Side chains at the interface of a nanobody and a DUF4065 protein

The starting design is a 119-residue nanobody modelled against a DUF4065 domain-containing protein from Collinsella. It meets the target with all three CDR loops and part of its framework. Every structure and outcome described here is a computed prediction, unverified by measurement.

Target sequence: MNALSVANYIVNNWSDTIEITNLKLNKLVYYSYVESLRKLGRPLFDDAIEAWQYGPVEPAVYQAFSSYGRNRIQVTNGPEKLDAASKQIVHSVMEKLGNLSAFDLVTLSHKPGGAWASVYSPEKDNTITPKAILASADGIDDGKLVTIGQAVQSTIASMPNALRLLENS

Starting nanobody: EVQLLESGGGEVQPGGSLRLSCAASGFTFSSYLQSWYRQAPGKQREWVSHIHGDGRTGYAESVKGRFTISRDNAKNTLYLQMSSLRAEDTAVYYCARLDKDIGRGKTVWGQGTLVTVKP

Predicted starting complex, target first:
């Protein structure tokens, strides 16, 4: 399962009812990745997420939809296979964030204490790592700040195999 | 002013190899992410591969392990080495420059070069 499968799933299930642009899609993919780390204790996909000027971006997703420019994305025929747990993660993200504008999502992704803010450089497309995300305040829950200690402890308590998270840090 | 010119397309047998080139001009080549796209007859244009200025790469699943993207920043040239070609790789291949300065810039496209893999 890759980042593009997540993006295609979002487009194909919500593009009829929600305006989804490339900019917004990339933020929704990012927050799905964040939610997977916090709730499932695992990366949603192995593709790297980067810190660009307008927030977190998965470059393959951005490029797959670049022909739309700033226009609304229509349905895609690309692969969208997700397992049941990953689908639940994406649905939770879309319930909480799917009605926000692209600019609201950019603003959210730029917040002080967030992962993007901790790694962004105008000179480099730095990777936003799982460690940076878990150390950050990023999440889809309203108004909650999560320290690295609290995130690690909560994830360990909710996972049958906490070694997977520690191996990735 | 910004120009991308693809070359190296042609006809090839299944299992064969081709190397595509893209000559770039009118911009600071090393500062931009460069990409290959393709469009098969009757289908939408699809992303194939990209390479960052610092050499990090990404590939579509359908070409992973068969295609290798590279760049020569001194020559302002992007390459795509295609191996183990299949009939489904038949398409017009496009070089593209992605503008990431504001995250909403326009992609610049080349004119394309045709690759035909004989069935």
């Amino acid at each position: 399962m890759n980042a593009l499968s997540v993006a295609n799933y979002i487009v194909n299930n919500w593009s009829d009812t929600i305006e989804i642009t490339n900019l917004k899609l990339n933020k929704l993919v990012y927050y799905s990745y964040v939610e997977s780390l916090r709730k499932l204790g695992r990366p949603l996909f192995d593709d790297a997420i980067e810190a660009w000027q307008y927030g977190p971006v998965e470059p393959a997703v951005y490029q797959a939809f670049s022909s739309y420019g700033r226009n609304r994305i229509q349905v895609t025929n690309g692969p969208e296979k997700l397992d049941a747990a990953s689908k639940q993660i994406v649905h939770s993200v879309m319930e909480k964030l799917g009605n926000l504008s692209a600019f609201d999502l950019v603003t959210l992704s730029h917040k002080p204490g967030g992962a993007w803010a901790s790694v962004y450089s105008p000179e480099k497309d730095n990777t936003i790592t799982p460690k940076a995300i878990l150390a950050s305040a990023d999440g889809i829950d309203d108004g909650k700040l999560v320290t690295i200690g609290q995130a690690v402890q909560s994830t360990i308590a909710s996972m049958p195999n906490a070694l997977r998270l520690l191996e990735n840090s | 002013e910004v120009q991308l010119l693809e070359s190296g397309g042609g006809e090839v047998q299944p299992g064969g190899s081709l190397r595509l080139s893209c000559a770039a001009s009118g911009f600071t080549f090393s500062s931009y992410l460069q990409s290959w796209y393709r469009q098969a007859p009757g289908k939408q244009r699809e992303w194939v591969s990209h390479i960052h200025g610092d050499g990090r790469t990404g590939y579509a699943e359908s070409v992973k392990g068969r295609f290798t993207i590279s760049r020569d920043n001194a020559k302002n040239t992007l390459y795509l080495q295609m191996s183990s070609l299949r009939a489904e790789d038949t398409a017009v291949y496009y070089c593209a420059r992605l503008d990431k300065d504001i995250g909403r810039g326009k992609t610049v496209w080349g004119q394309g070069t045709l690759v035909t893999v004989k069935p």

Residues are numbered sequentially along each chain, not by an antibody scheme. Binder residues S35, Y37, W47, H50 and L98 gather around Q63, on a target helix. In CDR2, H52 and R56 engage E50 on a target strand. In CDR3, K100 reaches target W52 and D125, while I102 rests on target Y54. Each mutant is made from the best design so far, called the incumbent, and compared with it.

Problem: Is S to A at position 35 expected to be affinity-enhancing or affinity-reducing?

Solution: It is expected to be reducing. S35, in CDR1, hydrogen bonds to target Q63. Alanine lacks the hydroxyl needed for that bond, and the mutant cannot be placed reliably on the target. This suggests that the small polar contact matters, and serine stays.

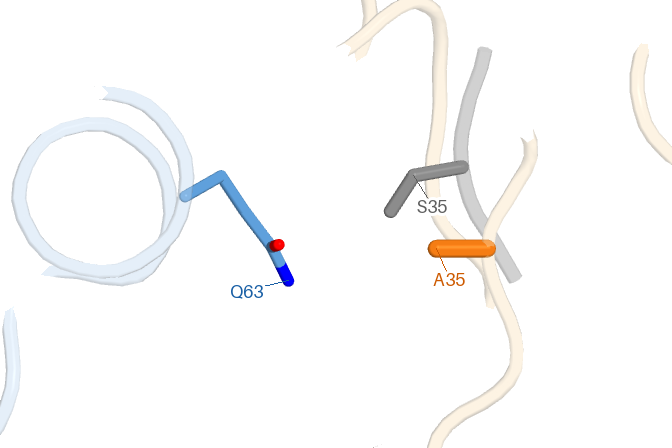
S to A at binder position 35 beside target Q63, with the old side chain gray, the new one orange and the target residue blue. Throughout, dashed lines are the polar contacts of just the one model drawn; the description keeps to bonds found in a majority of the models.

Problem: Does K to I at position 100 strengthen the binder's predicted hold on the target?

Solution: No, predicted binding gets weaker. Binder K100 lies against target W52 and forms a salt bridge with target D125. Isoleucine offers hydrocarbon but no charge, so losing the salt bridge is a plausible cause, although the mutant has no dependable bound structure to confirm it.

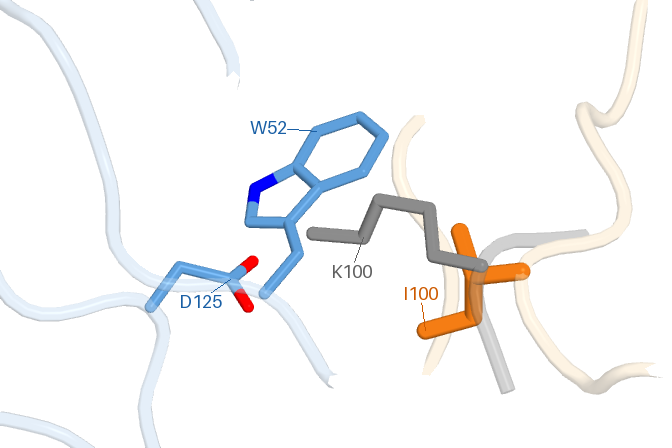
K to I at position 100, overlaid on the earlier design's pose, with target W52 and D125.

Problem: Which better describes the mutant with S to L at position 35: a stronger predicted binder than the incumbent, or a weaker one?

Solution: A weaker one, by prediction, and its placement is uncertain. Leucine, like alanine, cannot hydrogen bond to target Q63 through its side chain. With both a smaller and a larger replacement falling short, the missing hydroxyl is the simplest shared explanation.

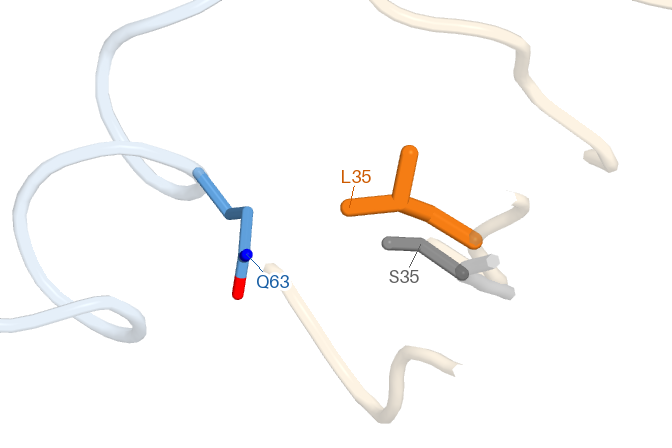
S to L at position 35, with target Q63.

Problem: Is it true that G to A at position 105 would leave predicted binding unaffected?

Solution: No, binding is expected to drop. G105, in CDR3, only grazes target Y62, and the mutant settles into no clear binding arrangement. Contacts do not explain this result; the loop may need glycine's backbone freedom.

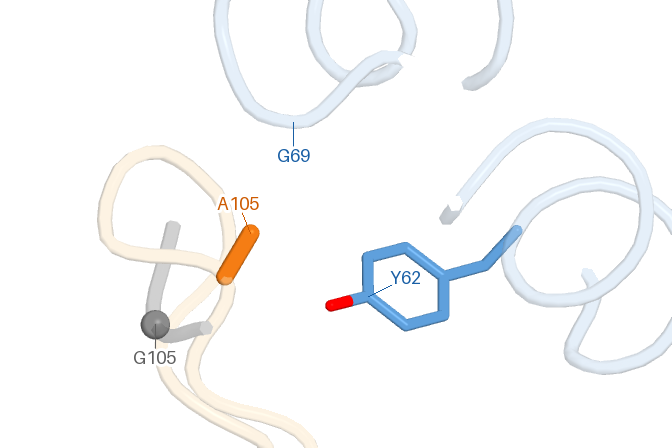
G to A at position 105, with target Y62 and G69.

Problem: Does R to T at position 56 reduce computed binding?

Solution: Yes, computed binding falls. Binder R56 forms a salt bridge with target E50 and a hydrogen bond to the backbone of target D125. Threonine is neutral and probably too short to span these partners. How the mutant would sit remains unresolved.

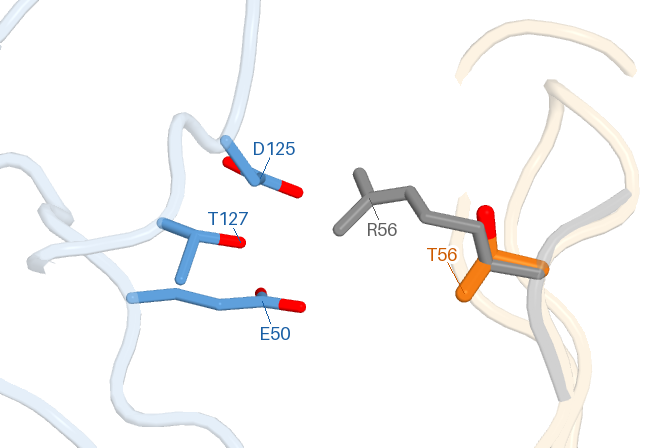
R to T at position 56, overlaid on the earlier design's pose, with target E50, D125 and T127.

Problem: Is L to K at position 98 expected to enhance affinity or reduce it?

Solution: It is expected to reduce it. L98, in CDR3, nestles against target W52, Y62 and Q63, whereas the lysine mutant yields no trustworthy complex. Moving a charge out of water and into such a sheltered spot is likely to be costly.

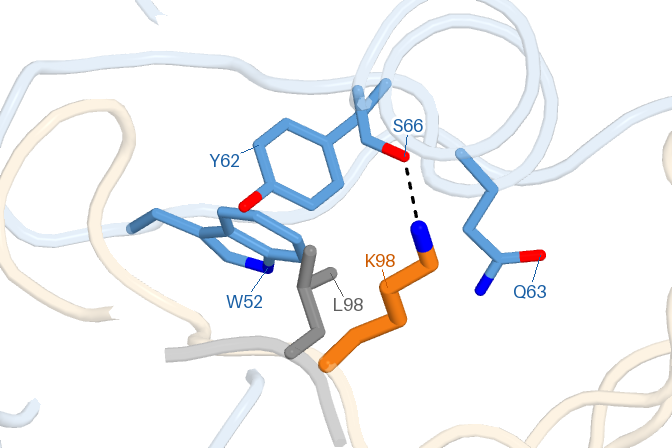
L to K at position 98, with target W52, Y62, Q63 and S66.

Problem: Does H to R at position 52 strengthen the modelled grip on the target?

Solution: No, modelled binding weakens. Binder H52 hydrogen bonds to target E50. Arginine could in principle pair with that acid, yet the mutant finds no convincing fit. The compact histidine ring may suit the space better than a long, charged chain.

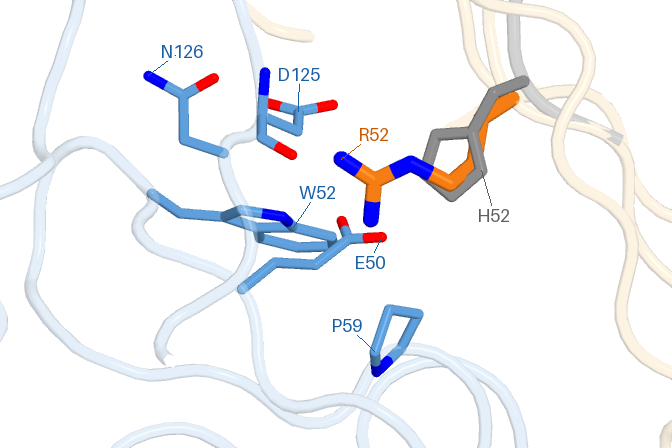
H to R at position 52, overlaid on the earlier design's pose, with target E50, W52, P59, D125 and N126.

Problem: Is the mutant with L to N at position 33 predicted to be a stronger binder than the incumbent, or a weaker one?

Solution: It is predicted to be weaker. L33, in CDR1, makes only glancing contact with target Q63, and the mutant's position on the target is unclear. So light a contact explains little, though leucine may provide nonpolar support that asparagine cannot.

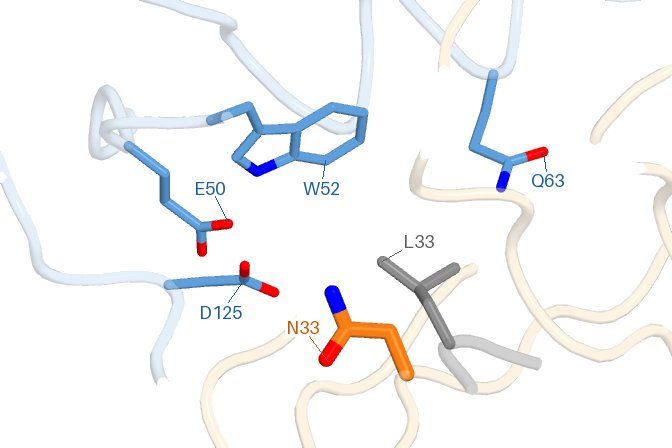
L to N at position 33, with target E50, W52, Q63 and D125.

Problem: Would D to E at position 101 leave computed binding unaffected?

Solution: No, computed binding drops. D101, in CDR3, just brushes target Q53. Glutamate keeps the charge and adds one methylene, but the mutant cannot be positioned with any certainty. The contacts offer no explanation. The starting design remains the incumbent.

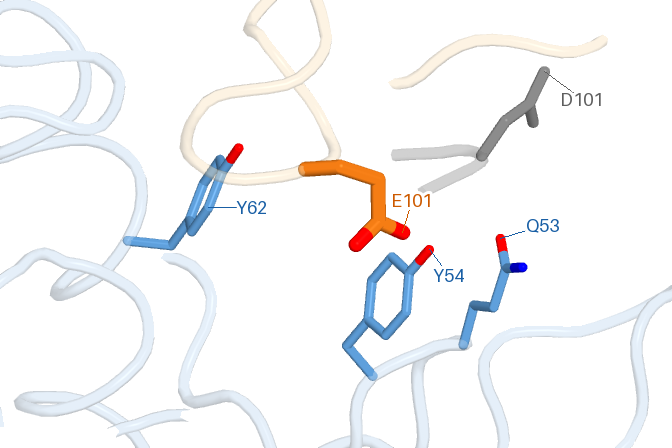
D to E at position 101, overlaid on the earlier design's pose, with target Q53, Y54 and Y62.

Problem: Does G to I at position 103 reduce predicted binding?

Solution: No, it greatly increases predicted binding. G103, in CDR3, scarcely reaches target Y62, while isoleucine lies against target Y54, A162, L163 and L166. Covering this largely nonpolar patch with a branched hydrocarbon probably accounts for much of the gain.

Other contacts appear too: binder H52 now touches and hydrogen bonds to target D125, and binder R104 meets target A162. This mutant becomes the incumbent, carrying I103 forward.

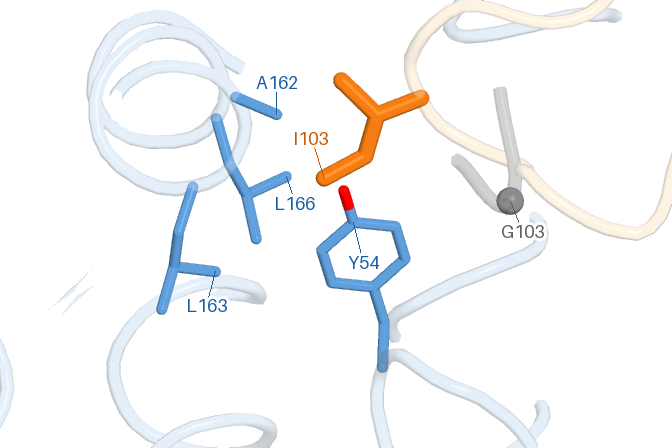
G to I at position 103, with the earlier binder overlaid on the mutant's pose beside target Y54, A162, L163 and L166.

Problem: With I103 in the binder, is L to K at position 98 expected to be affinity-enhancing or affinity-reducing?

Solution: It is expected to be strongly reducing. Lysine keeps leucine's contacts with target Y62 and Q63 and even adds a hydrogen bond to target S66. That bond apparently cannot repay the cost of partly burying a charge. Lysine fares worse in both backgrounds, and the incumbent keeps leucine.

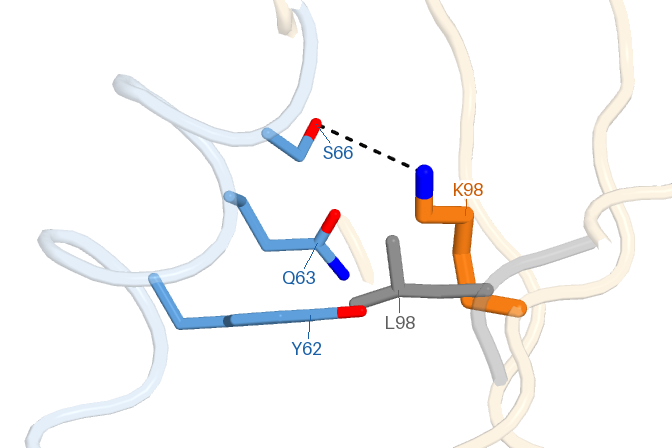
L to K at position 98, with target Y62, Q63 and S66.

Problem: Does D to F at position 99 strengthen the binder's predicted hold?

Solution: No, predicted binding gets far weaker. D99, in CDR3, hydrogen bonds to target Y62 through its own backbone. Phenylalanine has the same backbone atoms, so that contact alone does not explain why the mutant lacks a reliable fit. The bulky ring, or the loss of aspartate, may alter the loop's shape. The mutation is dropped.

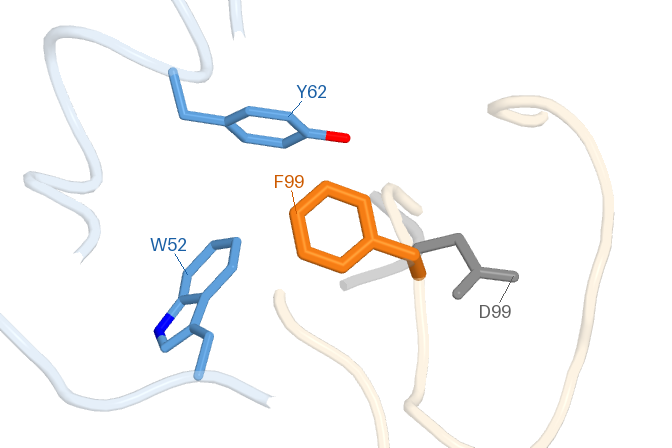
D to F at position 99, overlaid on the earlier design's pose, with target W52 and Y62.

Problem: Which better describes the mutant with T to H at position 107: a stronger predicted binder than the incumbent, or a weaker one?

Solution: A far stronger predicted binder. T107, in CDR3, has no consistent contact with the target. Histidine rests against target Y62 and S66 and hydrogen bonds to the latter, so its longer reach and polar ring seem well matched to this part of the helix.

Elsewhere, binder I102 gains contact with target N22, while packing is lost between binder H50 and target Q63, binder I103 and target L166, and binder R104 and target A162. A design can improve while giving up some contacts. The new incumbent carries I103 and H107.

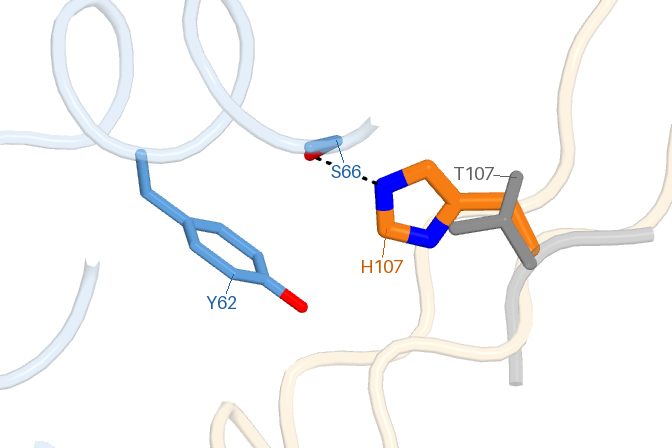
T to H at position 107, with target Y62 and S66.

Problem: Is it true that L to I at position 98 would leave predicted binding unaffected?

Solution: No, binding is expected to rise. Both isomers touch target Y62 and Q63, and the contact changes lie elsewhere: binder L33 now meets target W52, binder H50 regains its packing against target Q63, and binder I102 leaves target N22. Isoleucine branches nearer the backbone, which may let its neighbours settle more snugly while keeping the site nonpolar. I98 joins I103 and H107 in the incumbent.

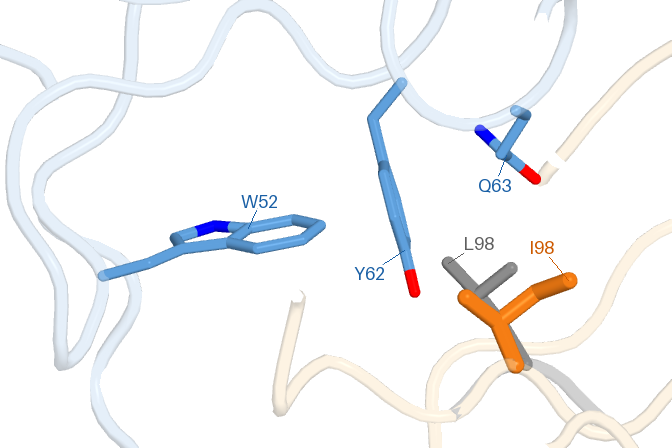
L to I at position 98, with target W52, Y62 and Q63.

Problem: Does I to Y at position 98 reduce computed binding?

Solution: Yes, computed binding falls sharply. Binder I98 fits against target Y62 and Q63, but no credible bound arrangement emerges with tyrosine. Its large, hydroxyl-tipped ring probably crowds the site. Together with the lysine mutants, this points to a preference for a medium-sized aliphatic side chain, and isoleucine stays.

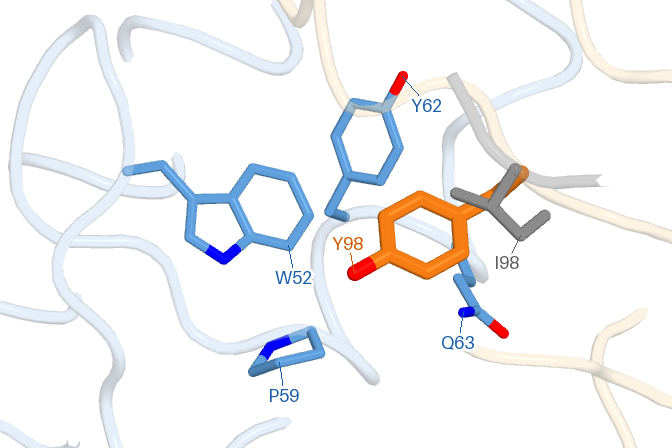
I to Y at position 98, with target W52, P59, Y62 and Q63.

The best design in the series combines L to I at position 98, G to I at position 103 and T to H at position 107. It is predicted to bind far better than the start, and its interface is modelled with confidence.

Final nanobody: EVQLLESGGGEVQPGGSLRLSCAASGFTFSSYLQSWYRQAPGKQREWVSHIHGDGRTGYAESVKGRFTISRDNAKNTLYLQMSSLRAEDTAVYYCARIDKDIIRGKHVWGQGTLVTVKP

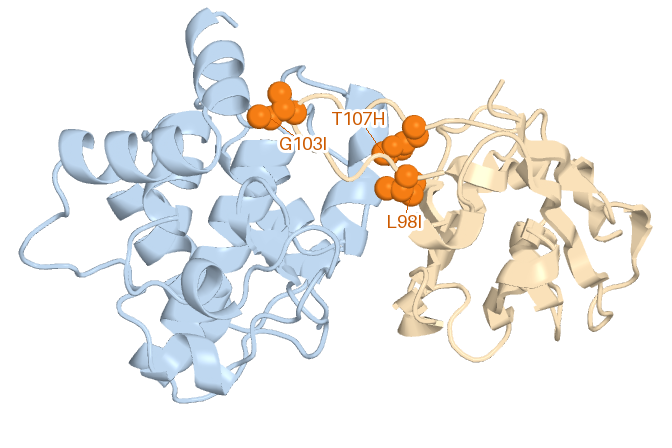
The whole final complex, with the target pale blue, the binder pale orange and the side chains that differ from the start as orange spheres.

Along the target helix bearing Y62, Q63 and S66, the predictions favor hydrogen bonding around a compact nonpolar residue. The binder supplies a small hydroxyl at position 35, isoleucine at 98 and histidine at 107, plus a backbone hydrogen bond from D99. Binder Y37, W47 and H50 also pack against and hydrogen bond to target Q63, although no mutant tests them.

Opposite the target's acidic E50 and D125, the predictions favor keeping binder H52 for hydrogen bonds and binder R56 and K100 for salt bridges. Near target L23, Y54 and L166, they favor hydrophobic bulk at binder position 103, alongside the untested I102. In the final design, the backbone of binder I103 also hydrogen bonds to target R70.

On the binder, the predictions argue against removing the hydroxyl at 35 or the charges at 56 and 100, and against arginine at 52, lysine or tyrosine at 98 and phenylalanine at 99. They also favor retaining L33, D101 and G105, where light contact with the target does not mean that a residue is free to change.